Designing a minibinder against RimP

RimP is a bacterial maturation factor that helps assemble the small ribosomal subunit. The site considered here combines a strand, the helix beside it, and an area rich in charged residues that reaches to the end of the chain.

Target sequence: MALPPELERIVLDVIKERGCRLYHAELKGNRLEVYIEKQGGASVGDCEAVSRNLSLNLKTARDEWRDIMLDISTPGIERRLYSTEHYRSALGQNVEIRGKGKEEMFEGSLKEVDEDGILIESHTGVGRRISYNEILSAQVKLTTEELFKRR

Starting binder, 69 residues long: MKRRRAFPRIRQNGDKLEYILVFEDEDGEETEFEFDENVDFSGLEDYDYDAVRDEEDFLKLVEEIRKSR

Folding the sequences together gives this model.
Amino acid sequence: MALPPELERIVLDVIKERGCRLYHAELKGNRLEVYIEKQGGASVGDCEAVSRNLSLNLKTARDEWRDIMLDISTPGIERRLYSTEHYRSALGQNVEIRGKGKEEMFEGSLKEVDEDGILIESHTGVGRRISYNEILSAQVKLTTEELFKRR
Amino acid sequence: MKRRRAFPRIRQNGDKLEYILVFEDEDGEETEFEFDENVDFSGLEDYDYDAVRDEEDFLKLVEEIRKSR
Repeated sequence: MALPPELERIVLDVIKERGCRLYHAELKGNRLEVYIEKQGGASVGDCEAVSRNLSLNLKTARDEWRDIMLDISTPGIERRLYSTEHYRSALGQNVEIRGKGKEEMFEGSLKEVDEDGILIESHTGVGRRISYNEILSAQVKLTTEELFKRR
Repeated sequence: MKRRRAFPRIRQNGDKLEYILVFEDEDGEETEFEFDENVDFSGLEDYDYDAVRDEEDFLKLVEEIRKSR
């Protein structure tokens, strides 16, 4: 987690109280972005409840958080991948990887997830091993075929 | 056809709460449609966002929300 520990604890407590699970949270300036998930899918009502409860808890915890703006969303099916667990959940799916170096973007089917990195395979069958240290961001990028196959 | 290209977002600044419908286009870019507090969002609790398959479906949803009062 990139959040200060007290902020993270409050976020987790509020989300757990709603029966949801934290997918990802990020503090960008004065904006706290929170992505929640729930068995069977999180609703707009879940996001609203989390937002209202989190706002109240932050106002009472610290003056510096009184004016923080909250964005509460669900991750969606073309979700960003932030952790090894997220990558494992995307095994077999098409992914788009943005690299840190001069390389811009890689796309392919996620074939392996290791403790040090991943293996993706292009549509032509060419494999590429990418270390987590080389990844700036990653996202599920469903192909047209995958979009027609509802799970 | 793309599945689940629309999803809800709640944006809160102080006591002001906004309902946002996000549309992600073919290039992965997000477009936000903000709805003020006067729009009735009770119907959104049960809406199947997975049924939004393209831009036309999305625009129909935005129009339906804006007509709800």

All structures and outcomes below are computational predictions, and none has been tested in the laboratory.

At the start, the binder's first strand pairs with the target strand through backbone hydrogen bonds, from Ile10 to target Ile72 and from Gln12 to target Leu70. Binder Leu17 and Tyr19 lie against the adjacent helix. Each variant makes one substitution in the binder and is compared with the template, the best design so far.

Arg3→Phe gives a large predicted gain. The arginine, in the binder's opening loop, rests against target Leu147, whereas the phenylalanine has no lasting partner. Elsewhere, binder Arg4 meets target Gln139, Glu26 makes a backbone hydrogen bond to target Arg98, and Arg53 forms a salt bridge with target Glu78, although Glu45 loses its bond to target Gly45. The benefit may therefore be indirect, through a change in how the binder sits. This variant becomes the template.

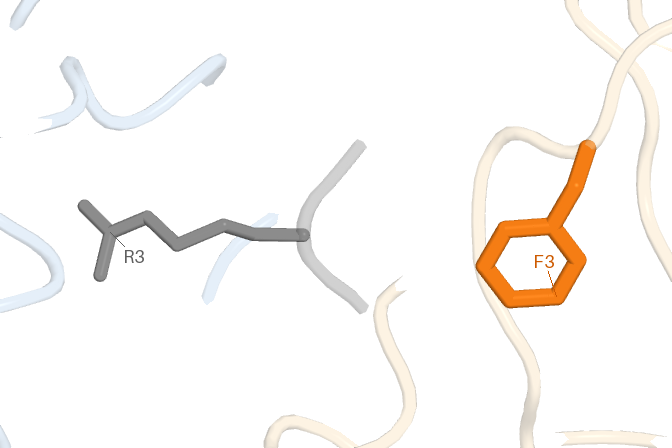
Arg3→Phe, with the old binder overlaid on the new pose, the old side chain gray and the new one orange; target residues, blue in close-ups, are too distant to appear here. Throughout, dashed lines are the polar contacts of just the one model drawn; the text counts only contacts that most of the models share.

Asp50→Gly is disfavored by the calculation. This loop aspartate lies against target Gly76 and Ile77, hydrogen bonds to the Ile77 backbone and pairs with target Arg150. Glycine only grazes the target, and a new contact between binder Phe41 and target Val44 apparently cannot make up for the missing carboxylate.

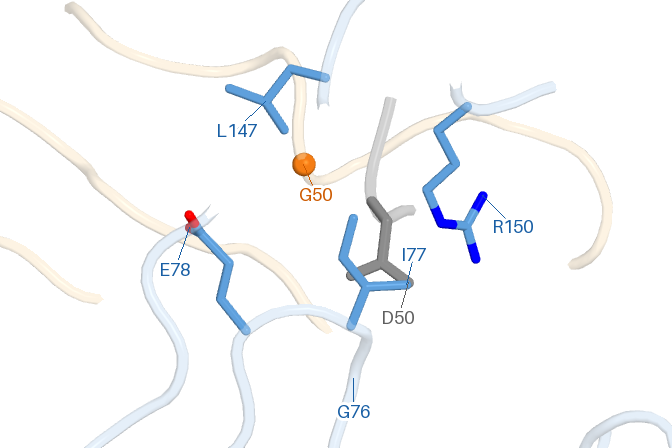
Asp50→Gly beside target Gly76, Ile77 and Arg150.

Ile10→Lys, in the first strand, makes a poorer predicted binder. Isoleucine sits against target Val44, Cys47 and Glu48. Lysine keeps the strand pairing and adds a salt bridge to Glu48, but gives up Val44, while binder Gln12 and Tyr19 lose hydrogen bonds to the helix. A new charge pair, it seems, can cost more than it brings when it disturbs its neighbors.

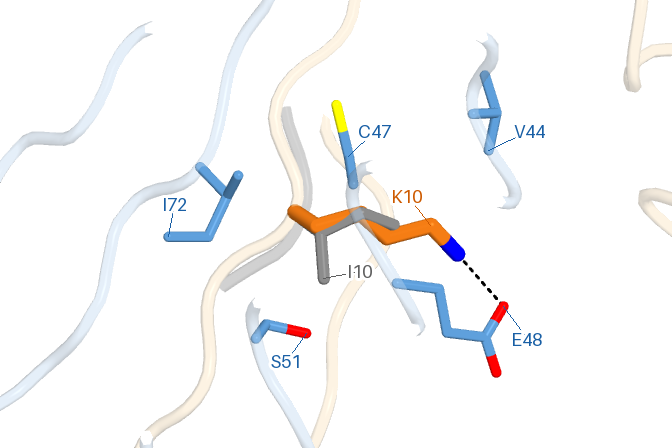
Ile10→Lys among target Val44, Cys47, Glu48 and Ile72.

Glu24→Asp, in the second strand, brings a large predicted loss. Glutamate forms a salt bridge with target Arg80, while aspartate makes no stable contact. The charge is the same but the side chain is one carbon shorter, which suggests that reach matters. The links from binder Glu26 to target Arg98 and from Arg53 to target Glu78 also disappear.

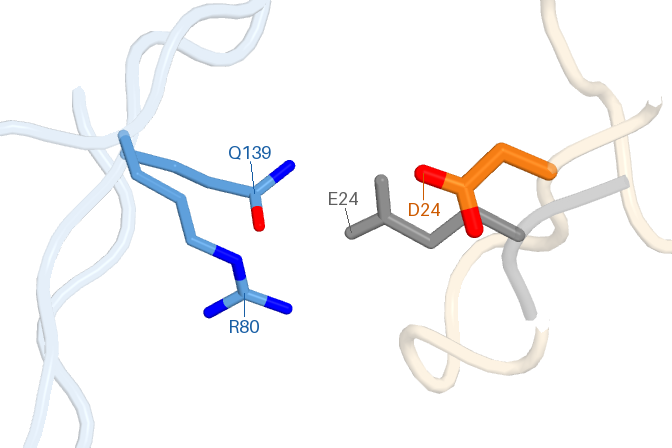
Glu24→Asp with target Arg80 and Gln139.

The calculation disfavors Ala51→Ile. Both side chains merely brush target Arg151, so the added bulk buys no packing. Next door, binder Asp50 loses its hydrogen bond to the target Ile77 backbone, perhaps because the larger residue shifts the loop.

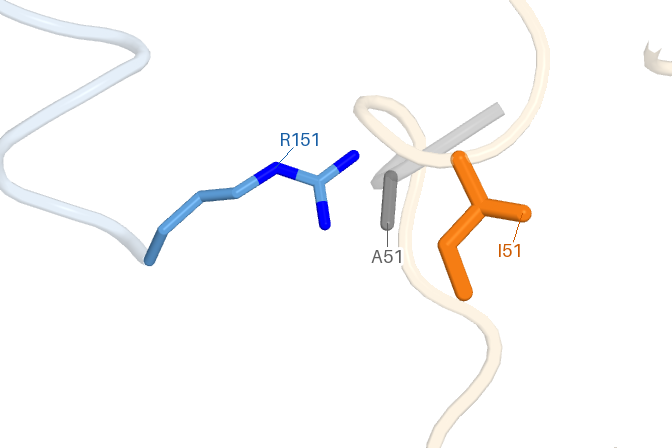
Ala51→Ile near target Arg151.

Arg5→Leu is a predicted loss. This first-strand arginine hydrogen bonds to the backbone of target Pro75. A leucine side chain cannot do so, and leans on target Glu78 instead. Other contacts come and go, including lost bonds to target Arg98 and Ile77, so the Pro75 bond is probably only part of the explanation.

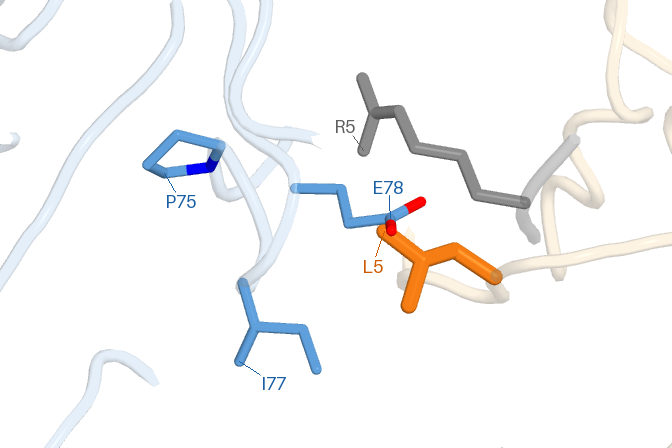
Arg5→Leu with target Pro75, Ile77 and Glu78.

Met1→Gly yields a better predicted binder. Neither residue holds on to the target from this position at the tip of the chain. However, binder Arg4 gains contact with target Lys141, and Glu24 and Glu45 gain hydrogen bonds to target Gln139 and Gly45, respectively, while Arg9 loses its bond to target Ser73. How the substitution produces these shifts is unclear. The template now carries Gly1 and Phe3.

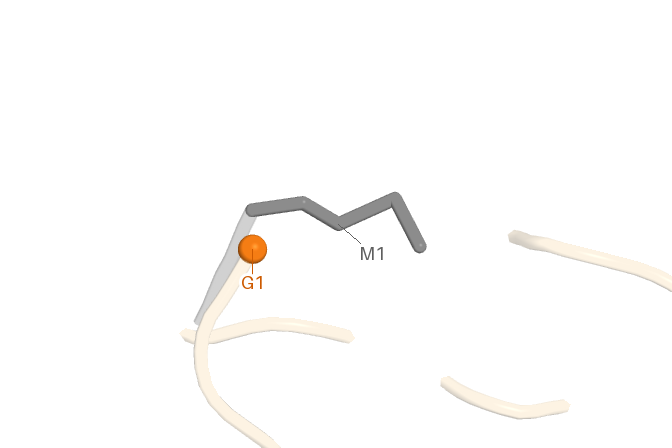
Met1→Gly, with no target residue near enough to show.

Ala51→Leu is disfavored by the calculation. Leucine loses even alanine's light touch on target Arg151. Binder Asp27 gains a salt bridge with target Arg98, but the bonds to target Gln139 and Gly45 go, as does a contact between binder Arg5 and target Glu78. Together with isoleucine, this suggests that hydrophobic bulk suits this loop position poorly.

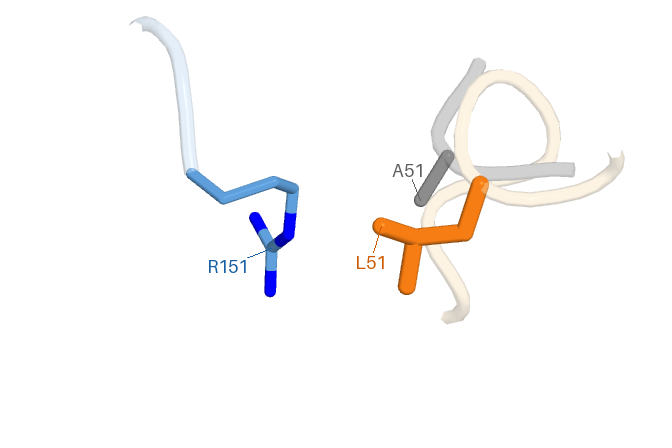
Ala51→Leu near target Arg151.

Phe41→Ile leaves the prediction about the same. The loop phenylalanine only skims target Val44, and isoleucine makes no persistent contact, so there is probably little to lose. Nearby, binder Glu45 trades its bonds to target Ser43 and Gly45 for a backbone bond with Val44. The template keeps Phe41.

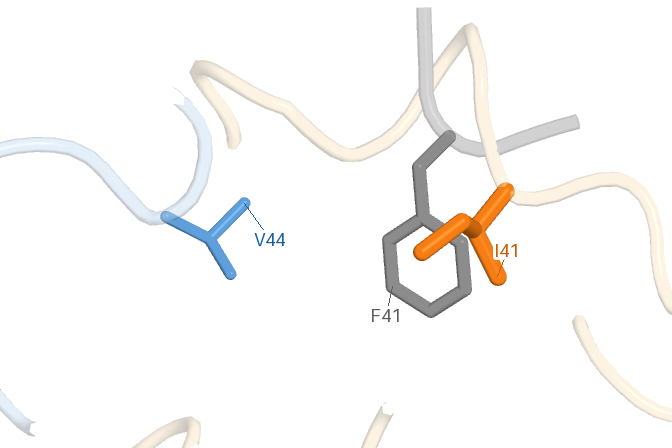
Phe41→Ile near target Val44.

Glu45→Asp is neither favored nor disfavored. Both loop residues hydrogen bond to target Ser43 and to the backbone of target Gly45, at the start of the helix. In contrast to position 24, the shorter acid still reaches its partners, which may explain the tolerance. The substitution is not kept.

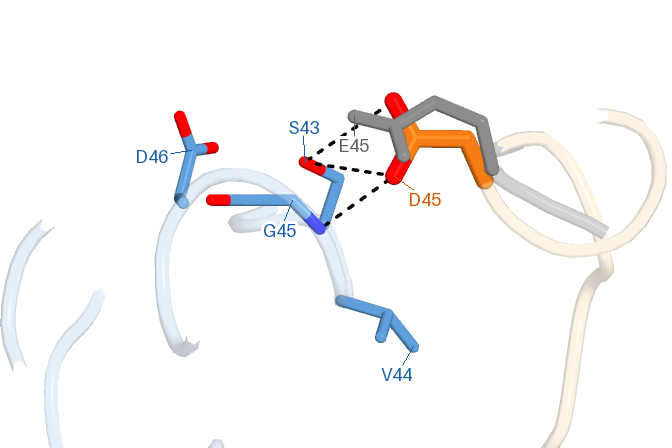
Glu45→Asp beside target Ser43 and Gly45.

Lys2→Ser makes no appreciable difference to the prediction. Neither residue engages the target steadily from the opening loop. Binder Glu45 loses its hydrogen bonds to the target without evident cost, a hint that they contribute little. The template is unchanged.

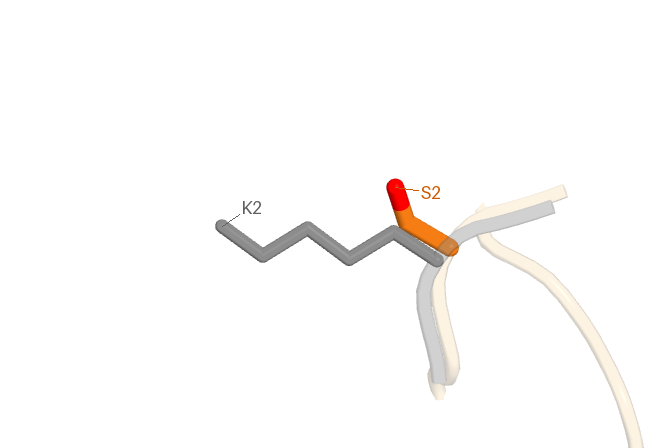
Lys2→Ser, with no target residue within drawing range.

Glu45→Tyr gives a comparable predicted binder and is not carried forward. In place of the bonds to target Ser43 and Gly45, tyrosine lies against target Val44 and Gly45 and hydrogen bonds to target Glu48. Binder Phe7 also loses contact with target Ser73. The exchange appears roughly even.

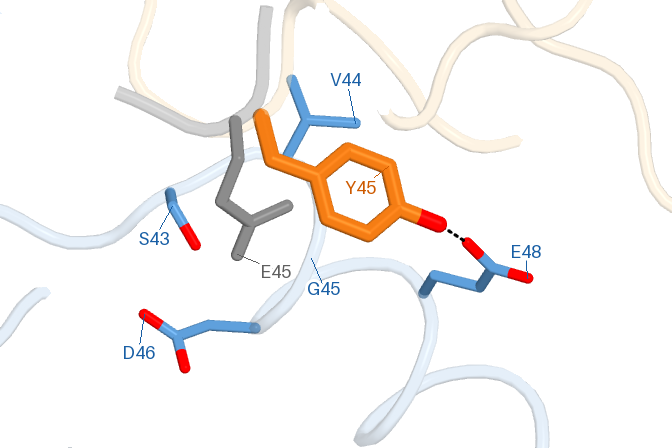
Glu45→Tyr with target Ser43, Val44, Gly45 and Glu48.

With Arg4→Ala, the result is a predicted loss. This first-strand arginine forms a salt bridge with target Glu96, lies along target Gln139 and Lys141, and hydrogen bonds to the backbone of target Val140. Alanine just grazes target Glu78. Binder Phe3 takes up contact with Lys141, but presumably cannot replace the arginine's charge and hydrogen bonding.

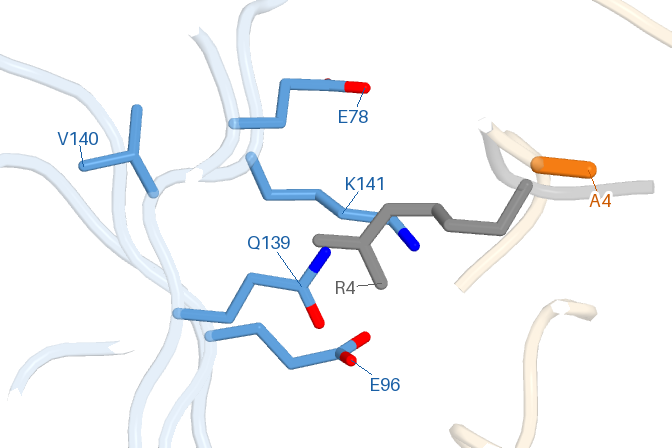
Arg4→Ala with target Glu96, Gln139, Val140 and Lys141.

Arg53→Met is strongly disfavored by the calculation. The loop arginine rests against target Leu147 and Arg151 and hydrogen bonds to the Leu147 backbone, despite the nearby positive charge. Methionine makes no lasting contact, and bonds to target Arg98 and Gln139 vanish too. Although binder Val52 and Arg9 gain contacts, the arginine seems needed to anchor this loop to the end of the target chain.

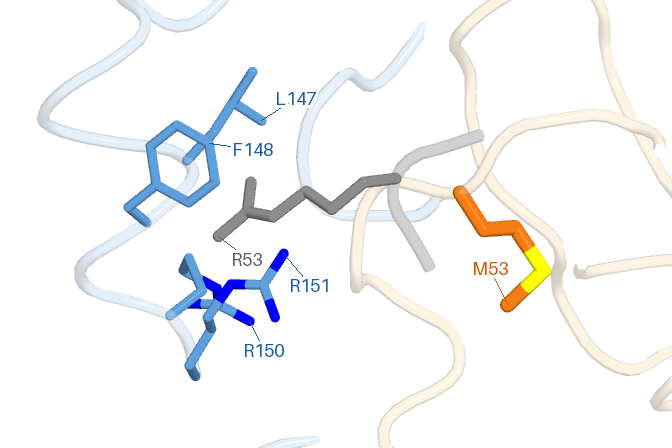
Arg53→Met beside target Leu147 and Arg151.

Asp27→Ile is essentially neutral in the calculation. The loop aspartate has a backbone hydrogen bond to target Arg98, which isoleucine scarcely touches. No other contact changes, so this bond appears dispensable. The template retains Asp27.

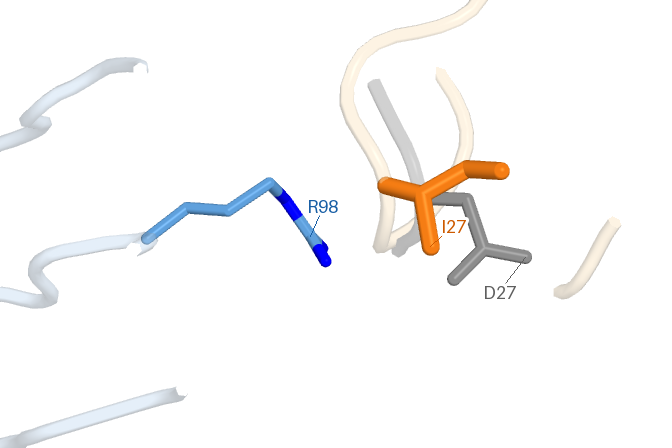
Asp27→Ile near target Arg98.

Arg5→Leu, now made in the template containing Gly1, produces a much poorer predicted binder. Leucine keeps the contact with target Glu78 and removes a positive charge close to target Arg80, but again forfeits the bond to target Pro75. Backbone bonds from binder Pro8 and Glu26 to target Ser73 and Arg98 also go, while other bonds form. Seeing a loss in both templates strengthens the inference that arginine's polar end matters here.

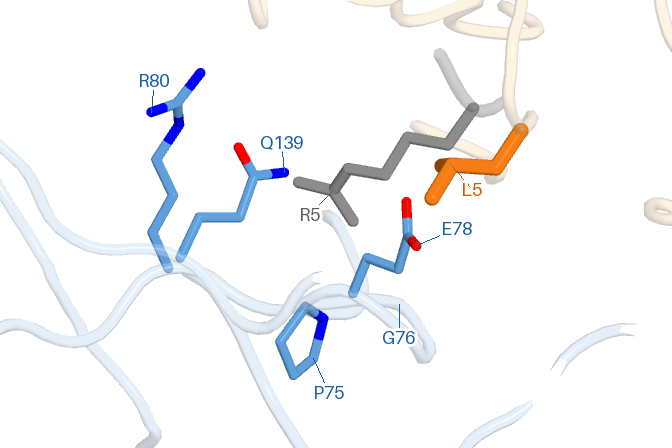
Arg5→Leu with target Pro75, Glu78 and Arg80.

Gly14→Glu brings neither a predicted gain nor a loss. Glycine, in the loop after the first strand, lightly touches target Ser55. Glutamate comes near the like charge of target Asp67, apparently at little cost, and is not kept.

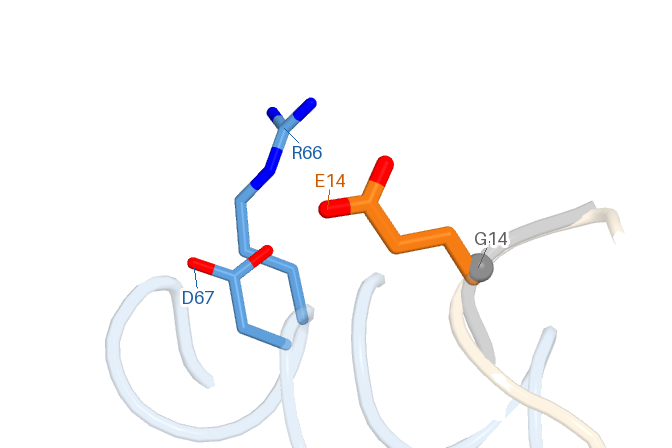
Gly14→Glu near target Arg66 and Asp67.

The best design overall combines Met1→Gly and Arg3→Phe. It is a far better predicted binder than the start, and its interface is modelled with confidence.

Its sequence: GKFRRAFPRIRQNGDKLEYILVFEDEDGEETEFEFDENVDFSGLEDYDYDAVRDEEDFLKLVEEIRKSR

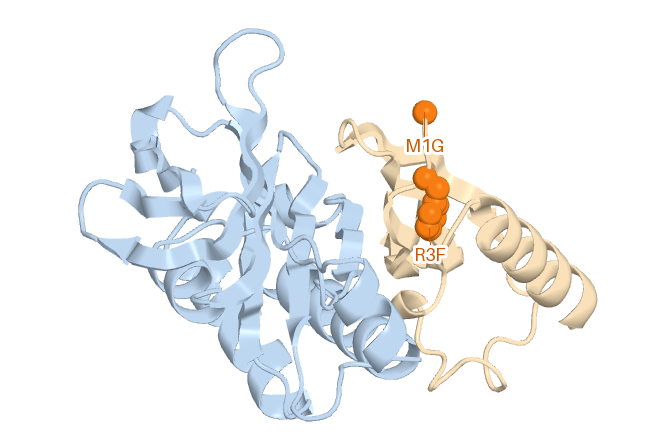
The final complex, with the target pale blue, the binder pale orange and the side chains that differ from the start as orange spheres.

Against RimP, the predictions favor a binder that pairs with the target strand through positions 10 and 12, with hydrophobic isoleucine rather than lysine at 10 facing the helix. Binder Arg11 pairs with target Asp71, and Gln12, Leu17 and Tyr19 meet the helix, although these positions are not varied here. Beyond that core, the predictions favor polar side chains that reach specific partners: Arg4 for target Glu96 and Val140, Arg5 for target Pro75, Glu24 for target Arg80, Asp50 for target Ile77, and Arg53 for target Leu147.

Glycine at binder position 1 and phenylalanine at 3 are favored without steady contacts of their own, while positions 2, 14, 27, 41 and 45 tolerate the substitutions tried. The predictions argue against shortening the side chains at 4, 24 and 50, replacing the arginines at 5 and 53 with hydrophobic residues, and adding hydrophobic bulk at 51.